Designing a minibinder for spermidine N(1)-acetyltransferase

The target is spermidine N(1)-acetyltransferase from Escherichia coli, an enzyme that acetylates polyamines. The binder is a helical protein of 94 residues.

Target sequence: PSAHSVKLRPLEREDLRYVHQLDNNASVMRYWFEEPYEAFVELSDLYDKHIHDQSERRFVVECDGEKAGLVELVEINHVHRRAEFQIIISPEYQGKGLATRAAKLAMDYGFTVLNLYKLYLIVDKENEKAIHIYRKLGFSVEGELMHEFFINGQYRNAIRMCIFQHQYLAEHKTPGQTLLKPTAQ

Starting binder sequence: SLLELLSLGGMSPEEAEREAELFLDALEELSDRDAVYAYSLVQRAMRRGTPESYREAERELLQAADSVSDETARRVFRLFARFARRYAERAAAR

Modelled complex:
Amino acid sequence: PSAHSVKLRPLEREDLRYVHQLDNNASVMRYWFEEPYEAFVELSDLYDKHIHDQSERRFVVECDGEKAGLVELVEINHVHRRAEFQIIISPEYQGKGLATRAAKLAMDYGFTVLNLYKLYLIVDKENEKAIHIYRKLGFSVEGELMHEFFINGQYRNAIRMCIFQHQYLAEHKTPGQTLLKPTAQ
Amino acid sequence: SLLELLSLGGMSPEEAEREAELFLDALEELSDRDAVYAYSLVQRAMRRGTPESYREAERELLQAADSVSDETARRVFRLFARFARRYAERAAAR
Repeated sequence: PSAHSVKLRPLEREDLRYVHQLDNNASVMRYWFEEPYEAFVELSDLYDKHIHDQSERRFVVECDGEKAGLVELVEINHVHRRAEFQIIISPEYQGKGLATRAAKLAMDYGFTVLNLYKLYLIVDKENEKAIHIYRKLGFSVEGELMHEFFINGQYRNAIRMCIFQHQYLAEHKTPGQTLLKPTAQ
Repeated sequence: SLLELLSLGGMSPEEAEREAELFLDALEELSDRDAVYAYSLVQRAMRRGTPESYREAERELLQAADSVSDETARRVFRLFARFARRYAERAAAR
């Protein structure tokens, strides 16, 4: 067990320089940017545009009060009760079990606060570390996406994994964890 | 996948599953960059499958251990080097 305090808080405007500096924040680029080199001013404009979008929730991962990563629930569909999950841990905080802990907090928020039925994610088929973490969290492979990413001149396949609300609730009968309110509810 | 590579190395399904789990748990203790590097060395060695390929991986993993300041990463790189040495010995015994 880790002695570190890990919690999620809503993303705020003051966090945008941190988000801009995160390596491999593909989720942010996929939904906010078309290019990896966008200026900070454009990120600020995108934040203002997206803060009230009910299909997105973003949280800073804090470890002992310091910024350690970003968690996203995107493509939130309230009719079908599903969302895509993404987590990015800063390189300095990797290898400390934070991805697993932050993911559990995000799953609790998605399944118990947003009342989602299904959470899914897309991960590089070659990223066995991440796939292993997600399997331990209860995610199961539901499909393979052919040539989903174009990275360094090569197409890469992705694995789509998912978990359902009933699986989460059956495994986690402890009362829901308290999360900070999202900025954009 | 690691499970498939271990199975090609002659492990029973049960042995391969246990070994894969231990390997993957150790990868979780590394940063993404270090984990990709460690996995790529082991994967390359297993694809060639010769005692020499495993000895090369052992040497490179020990060099990585000597170059990192993070004690957890150093320990994990040394653990993977011991795996590579064991696999080299197994391959040489054939």

The site comprises target residues P91, E92, E128, K129, H132, I133 and K136 in helices, and Q94, G95 and E126 in loops. All structures and binding effects here come from computation, not measurement. Each mutant is compared with the parent, meaning the best design so far, and every replacement is in the binder. The starting design has no reliably predicted position on the target.

1. What happens with S31P in a loop and A57L in helix 4? Result: The mutant comes out far ahead in the prediction and becomes the parent. The binder now has a defined position, with its P31 grazing target P91, Q94, G95 and K129, while its L57 makes no lasting contact. Proline may stiffen the loop and leucine may improve internal packing, but these light contacts do not explain the gain, and neither replacement can be credited alone.

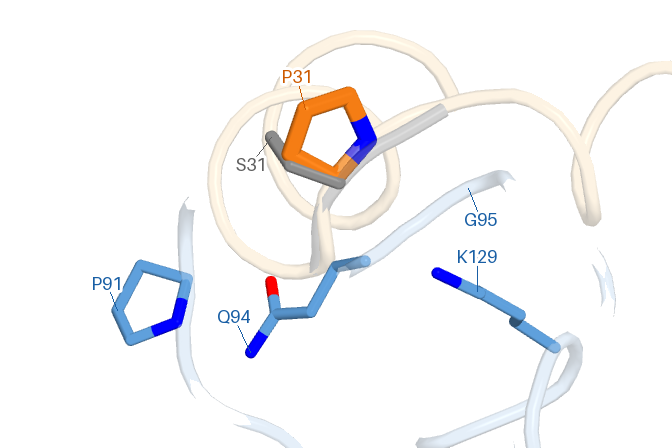
S31P near target P91, Q94, G95 and K129, with the old side chain gray, the new one orange and target residues blue. The close-ups each come from a single predicted structure, whose polar contacts are dashed; the discussion ignores those that don't recur across predictions.

2. How do E28D and E29R, neighbors in helix 2, affect the complex? Result: They are predicted to destabilize it greatly, so the parent stays. The parent's E28 lies against target H132 and I133, hydrogen-bonds to that histidine and forms a salt bridge with target K136. Its E29 only brushes target G95. The mutant cannot be placed reliably. Aspartate keeps the charge but offers less nonpolar surface, which may matter, as may the charge reversal next door.

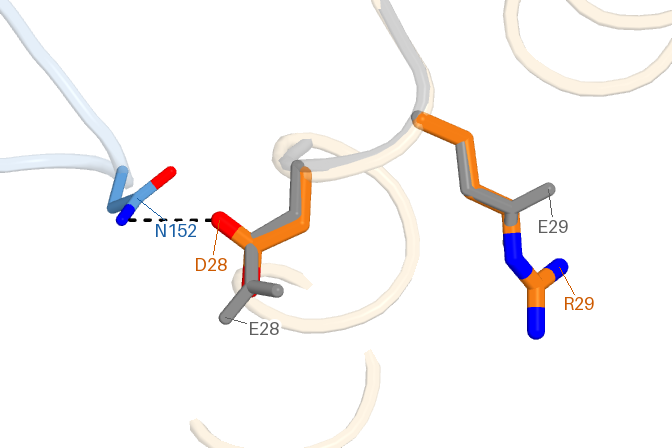
E28D and E29R with target N152, the old binder laid onto the new pose.

3. What about L24F in helix 2 with Y39S in helix 3? Result: Predicted affinity falls sharply, and both replacements are dropped. In the parent, L24 rests on target H132, and Y39 both leans on and hydrogen-bonds to target E128. The mutant has no convincing binding arrangement. Phenylalanine may be too bulky for the leucine's place, and serine is probably too short to reach the glutamate.

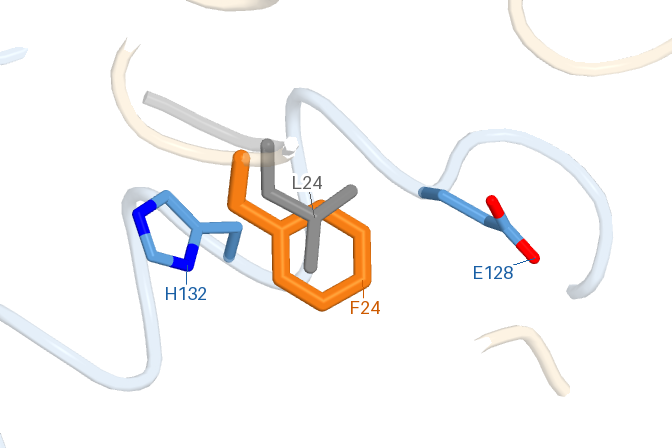
L24F with target E128 and H132.

4. What follows from putting neutral amides in helix 2, with E28N and E29N? Result: The predicted effect is strongly negative, and the parent is kept. No dependable complex remains to replace the contacts of binder E28 with target H132, I133 and K136, or the faint one of binder E29 with target G95. Asparagine is short, polar and a poor helix former, so both packing and helix stability may suffer.

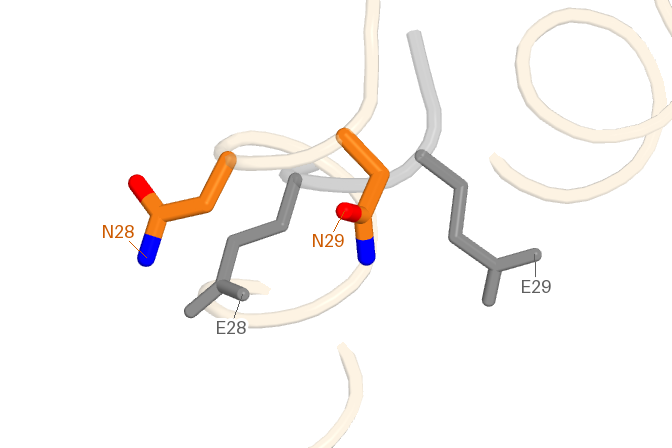
E28N and E29N, the old binder laid onto the new pose, with no target residue close enough to draw.

5. How does the binder respond to two loop histidines, S1H and L30H? Result: It is predicted to bind much more weakly, and neither is retained. The parent's S1 skims target E128, and its L30 makes a backbone hydrogen bond to target K129. The mutant's placement is uncertain. Histidine could make the same backbone bond, so any harm at position 30 is probably indirect, perhaps through the shape of the loop.

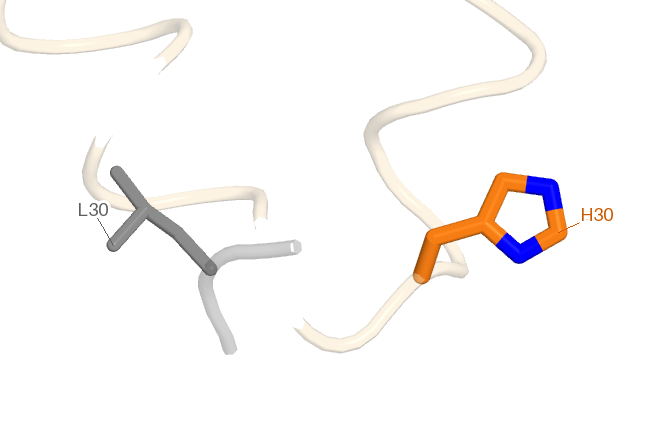
L30H, the old binder laid onto the new pose, with no target residue near enough to show.

6. Suppose we combine D25G in helix 2 with P31H in the following loop: what changes? Result: This mutant comes out far behind in the prediction and is set aside. The parent's D25 hydrogen-bonds to target H132 and pairs with the charge of target K136, while its P31 sits lightly by the target's Q94 loop. The mutant finds no clear position. Glycine removes the carboxylate and may loosen the helix, though the histidine could share the blame.

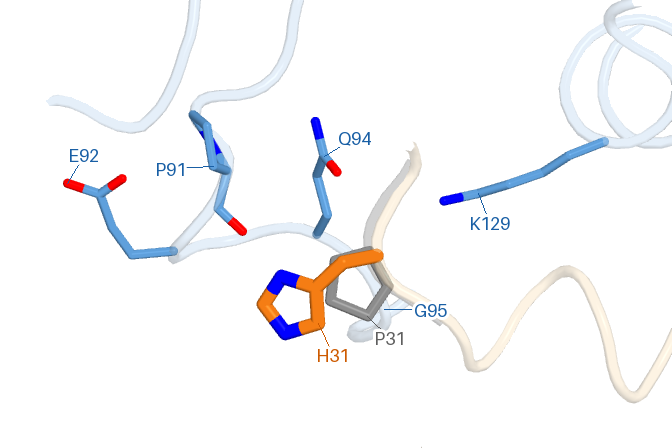
P31H with target P91, E92, Q94, G95 and K129.

7. What do L2F in helix 1 and E19K in helix 2 do? Result: Predicted affinity falls steeply, leaving the parent in place. Binder L2 has a glancing contact with target E128 that F2 does not maintain, and position 19 has no stable contact in either form. Elsewhere, binder A35 now meets target K129, and binder Y39 meets target E126. These contacts do not account for the loss.

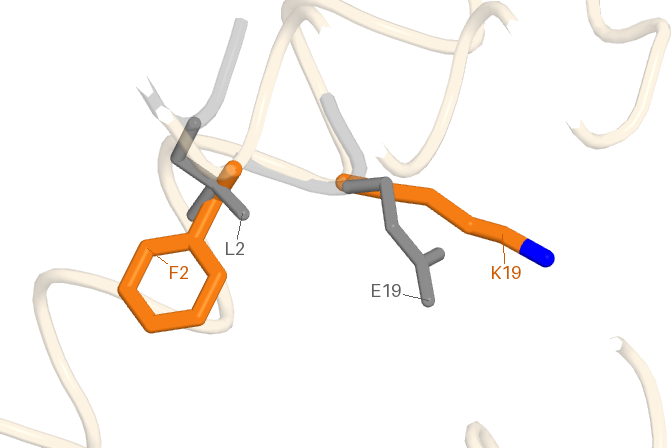
L2F and E19K, with no target residue close enough to draw.

8. What is the effect of E29H in helix 2 with Y39F in helix 3? Result: The pair is predicted to destabilize the complex severely and is not kept. Binder position 29 still just brushes target G95. Binder F39 keeps its ring against target E128 but lacks the hydroxyl for the hydrogen bond. Binder L27 also leaves target K129, and binder Q43 loses its hydrogen bond to target E126, although binder E28 gains packing against target K136. The hydroxyl may help hold helix 3 in position, but it is not tested alone.

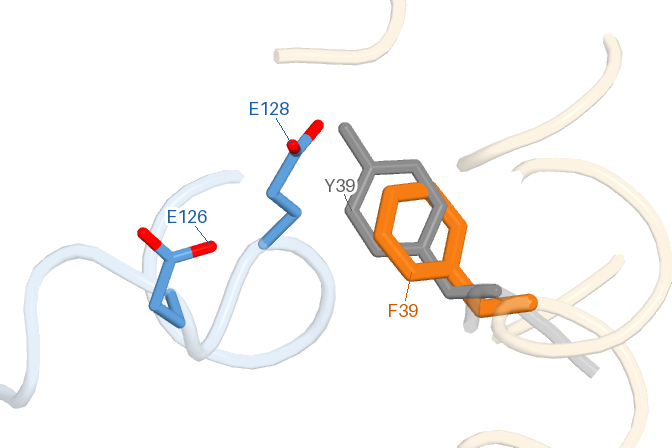
Y39F with target E126 and E128.

9. How does the single loop replacement P31R fare? Result: It comes out slightly ahead in the prediction and joins the parent. Where proline only grazes the surface, arginine lies against target Q94, and binder A35 settles onto target K129. Meanwhile binder E28 loses both its hydrogen bond and its packing with target H132. The long side chain seems to add useful contact, and the trade may explain why the gain is small.

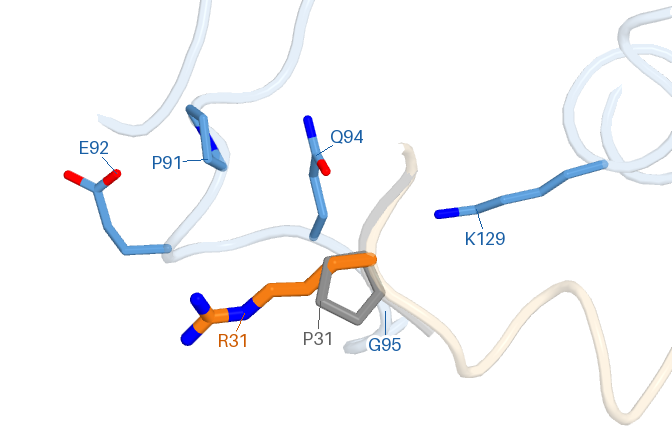
P31R with target P91, E92, Q94, G95 and K129.

10. What comes of S69E in a loop and E71P in helix 5? Result: Predicted affinity is essentially unchanged, and the parent stays. Neither position engages the target before or after, which probably explains why such different side chains are tolerated.

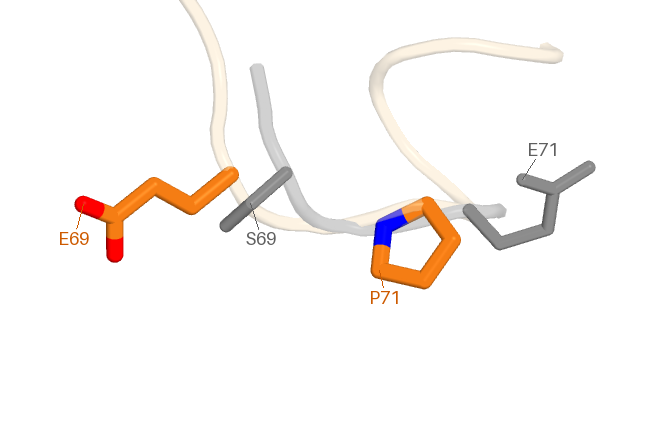
S69E and E71P, with no target residue near enough to show.

11. What happens when helix 2 receives E28V? Result: The mutant is predicted to bind more tightly and becomes the parent. Binder E28 touches target I133 and forms a salt bridge with target K136, whereas V28 nestles against target K129, H132 and I133. Binder E21 now pairs with target K136. A lysine's hydrocarbon stem, a histidine ring and an isoleucine plausibly suit a compact nonpolar group, which also fits the poor showing of the mutants with aspartate or asparagine here.

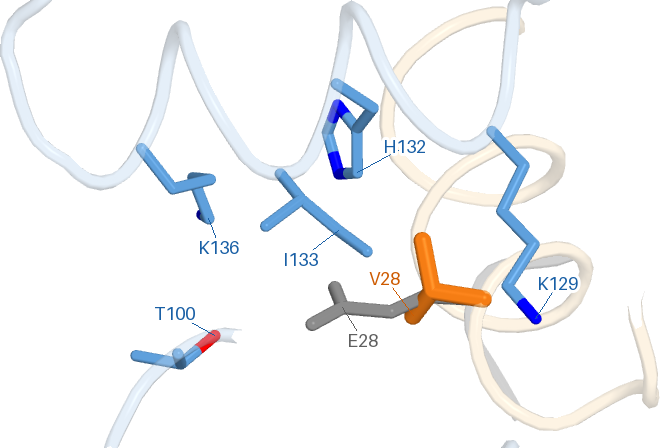
E28V with target T100, K129, H132, I133 and K136.

12. What if R31P restores the loop proline while V36K adds a charge to helix 3? Result: The predicted effect is about neutral, and neither is adopted. In this parent, R31 lies against target Q94 and hydrogen-bonds to the backbone of target P91. Proline returns to glancing contacts, and position 36 stays unengaged. Binder L27, A35 and Q43 lose contacts with target E128, K129 and E126, respectively. The contacts leave unexplained why these losses cost so little.

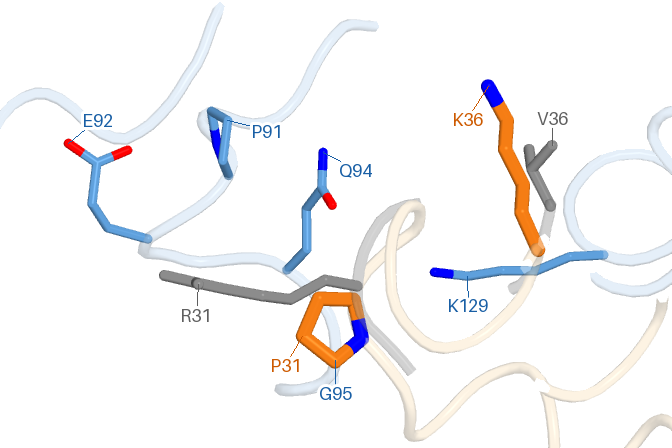
R31P and V36K with target P91, E92, Q94, G95 and K129.

13. What does E29H in helix 2 do by itself? Result: The mutant comes out level in the prediction, so E29 stays. Either side chain only skims target G95. This points toward Y39F as the damaging replacement in mutant 8, although the parent has changed since then.

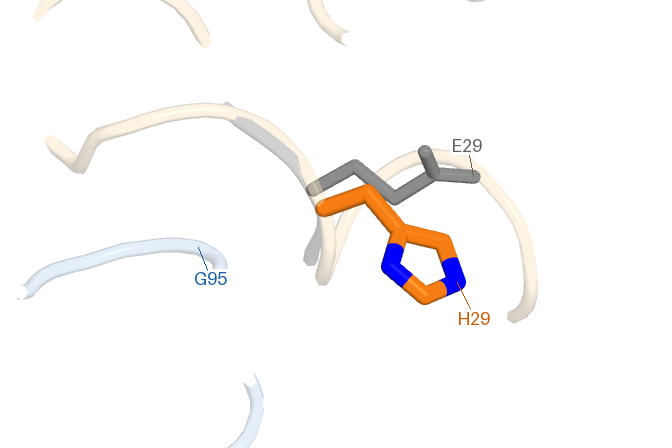
E29H with target G95.

14. How do D32E and Y39F, both in helix 3, fare together? Result: The mutant is predicted to bind far more weakly and is discarded. The parent's D32 sits against target Q94, hydrogen-bonds to it through backbone and side chain, and forms a salt bridge with target K129. Its Y39 hydrogen-bonds to target E128. The mutant has no trustworthy placement. An extra methylene may misalign the carboxylate, but the lost hydroxyl could be enough to explain the result.

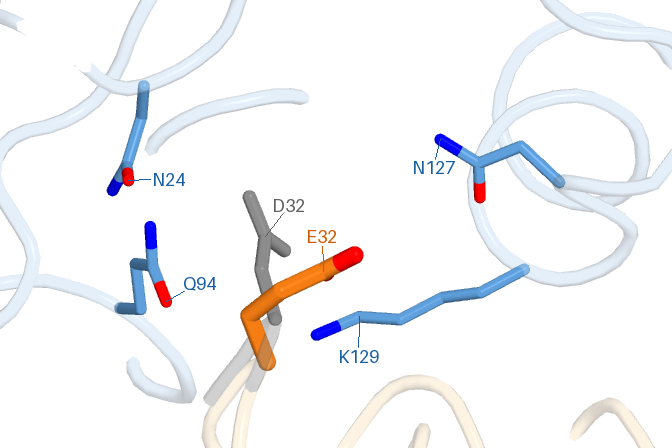
D32E with target N24, Q94, N127 and K129.

The best design overall is mutant 11, which carries E28V, S31R and A57L relative to the start. It comes out far ahead of the start in the prediction, and its interface is modelled with moderate confidence.

Final binder sequence: SLLELLSLGGMSPEEAEREAELFLDALVELRDRDAVYAYSLVQRAMRRGTPESYRELERELLQAADSVSDETARRVFRLFARFARRYAERAAAR

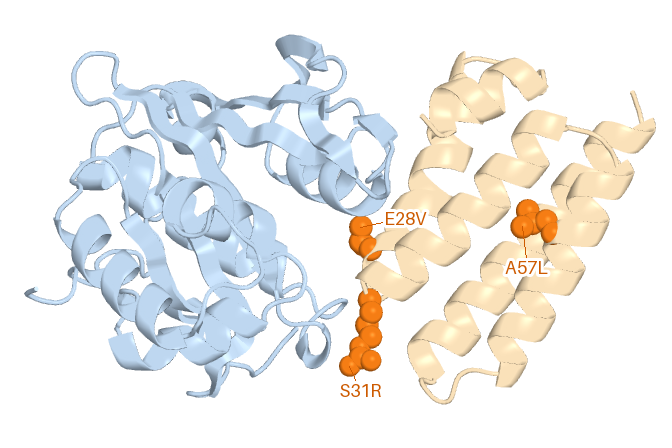
The whole final complex, with the target pale blue, the binder pale orange and side chains that differ from the start as orange spheres.

What, then, does this target want from a binder? On binder helix 2, the predictions favor aliphatic side chains at L24, L27 and V28, covering target E128, K129, H132 and I133. Acidic binder residues border this patch, with E21 reaching target K136 and D25 reaching target H132. In the binder's loop, L30 supplies a backbone hydrogen bond to target K129, and position 31 accepts proline or, with a slight edge, arginine. Binder helix 3 supplies polar partners: the short acid D32 for target Q94 and K129, the Y39 hydroxyl for target E128, and the Q43 amide for target E126.

The predictions argue against short polar residues at binder position 28 and against removing the hydroxyl at 39. They also suggest caution with a bulky ring at 24, glycine at 25, histidine at 30, a longer acid at 32, and L2F combined with E19K. All these warnings come from paired replacements, so the blame on any one position remains an inference.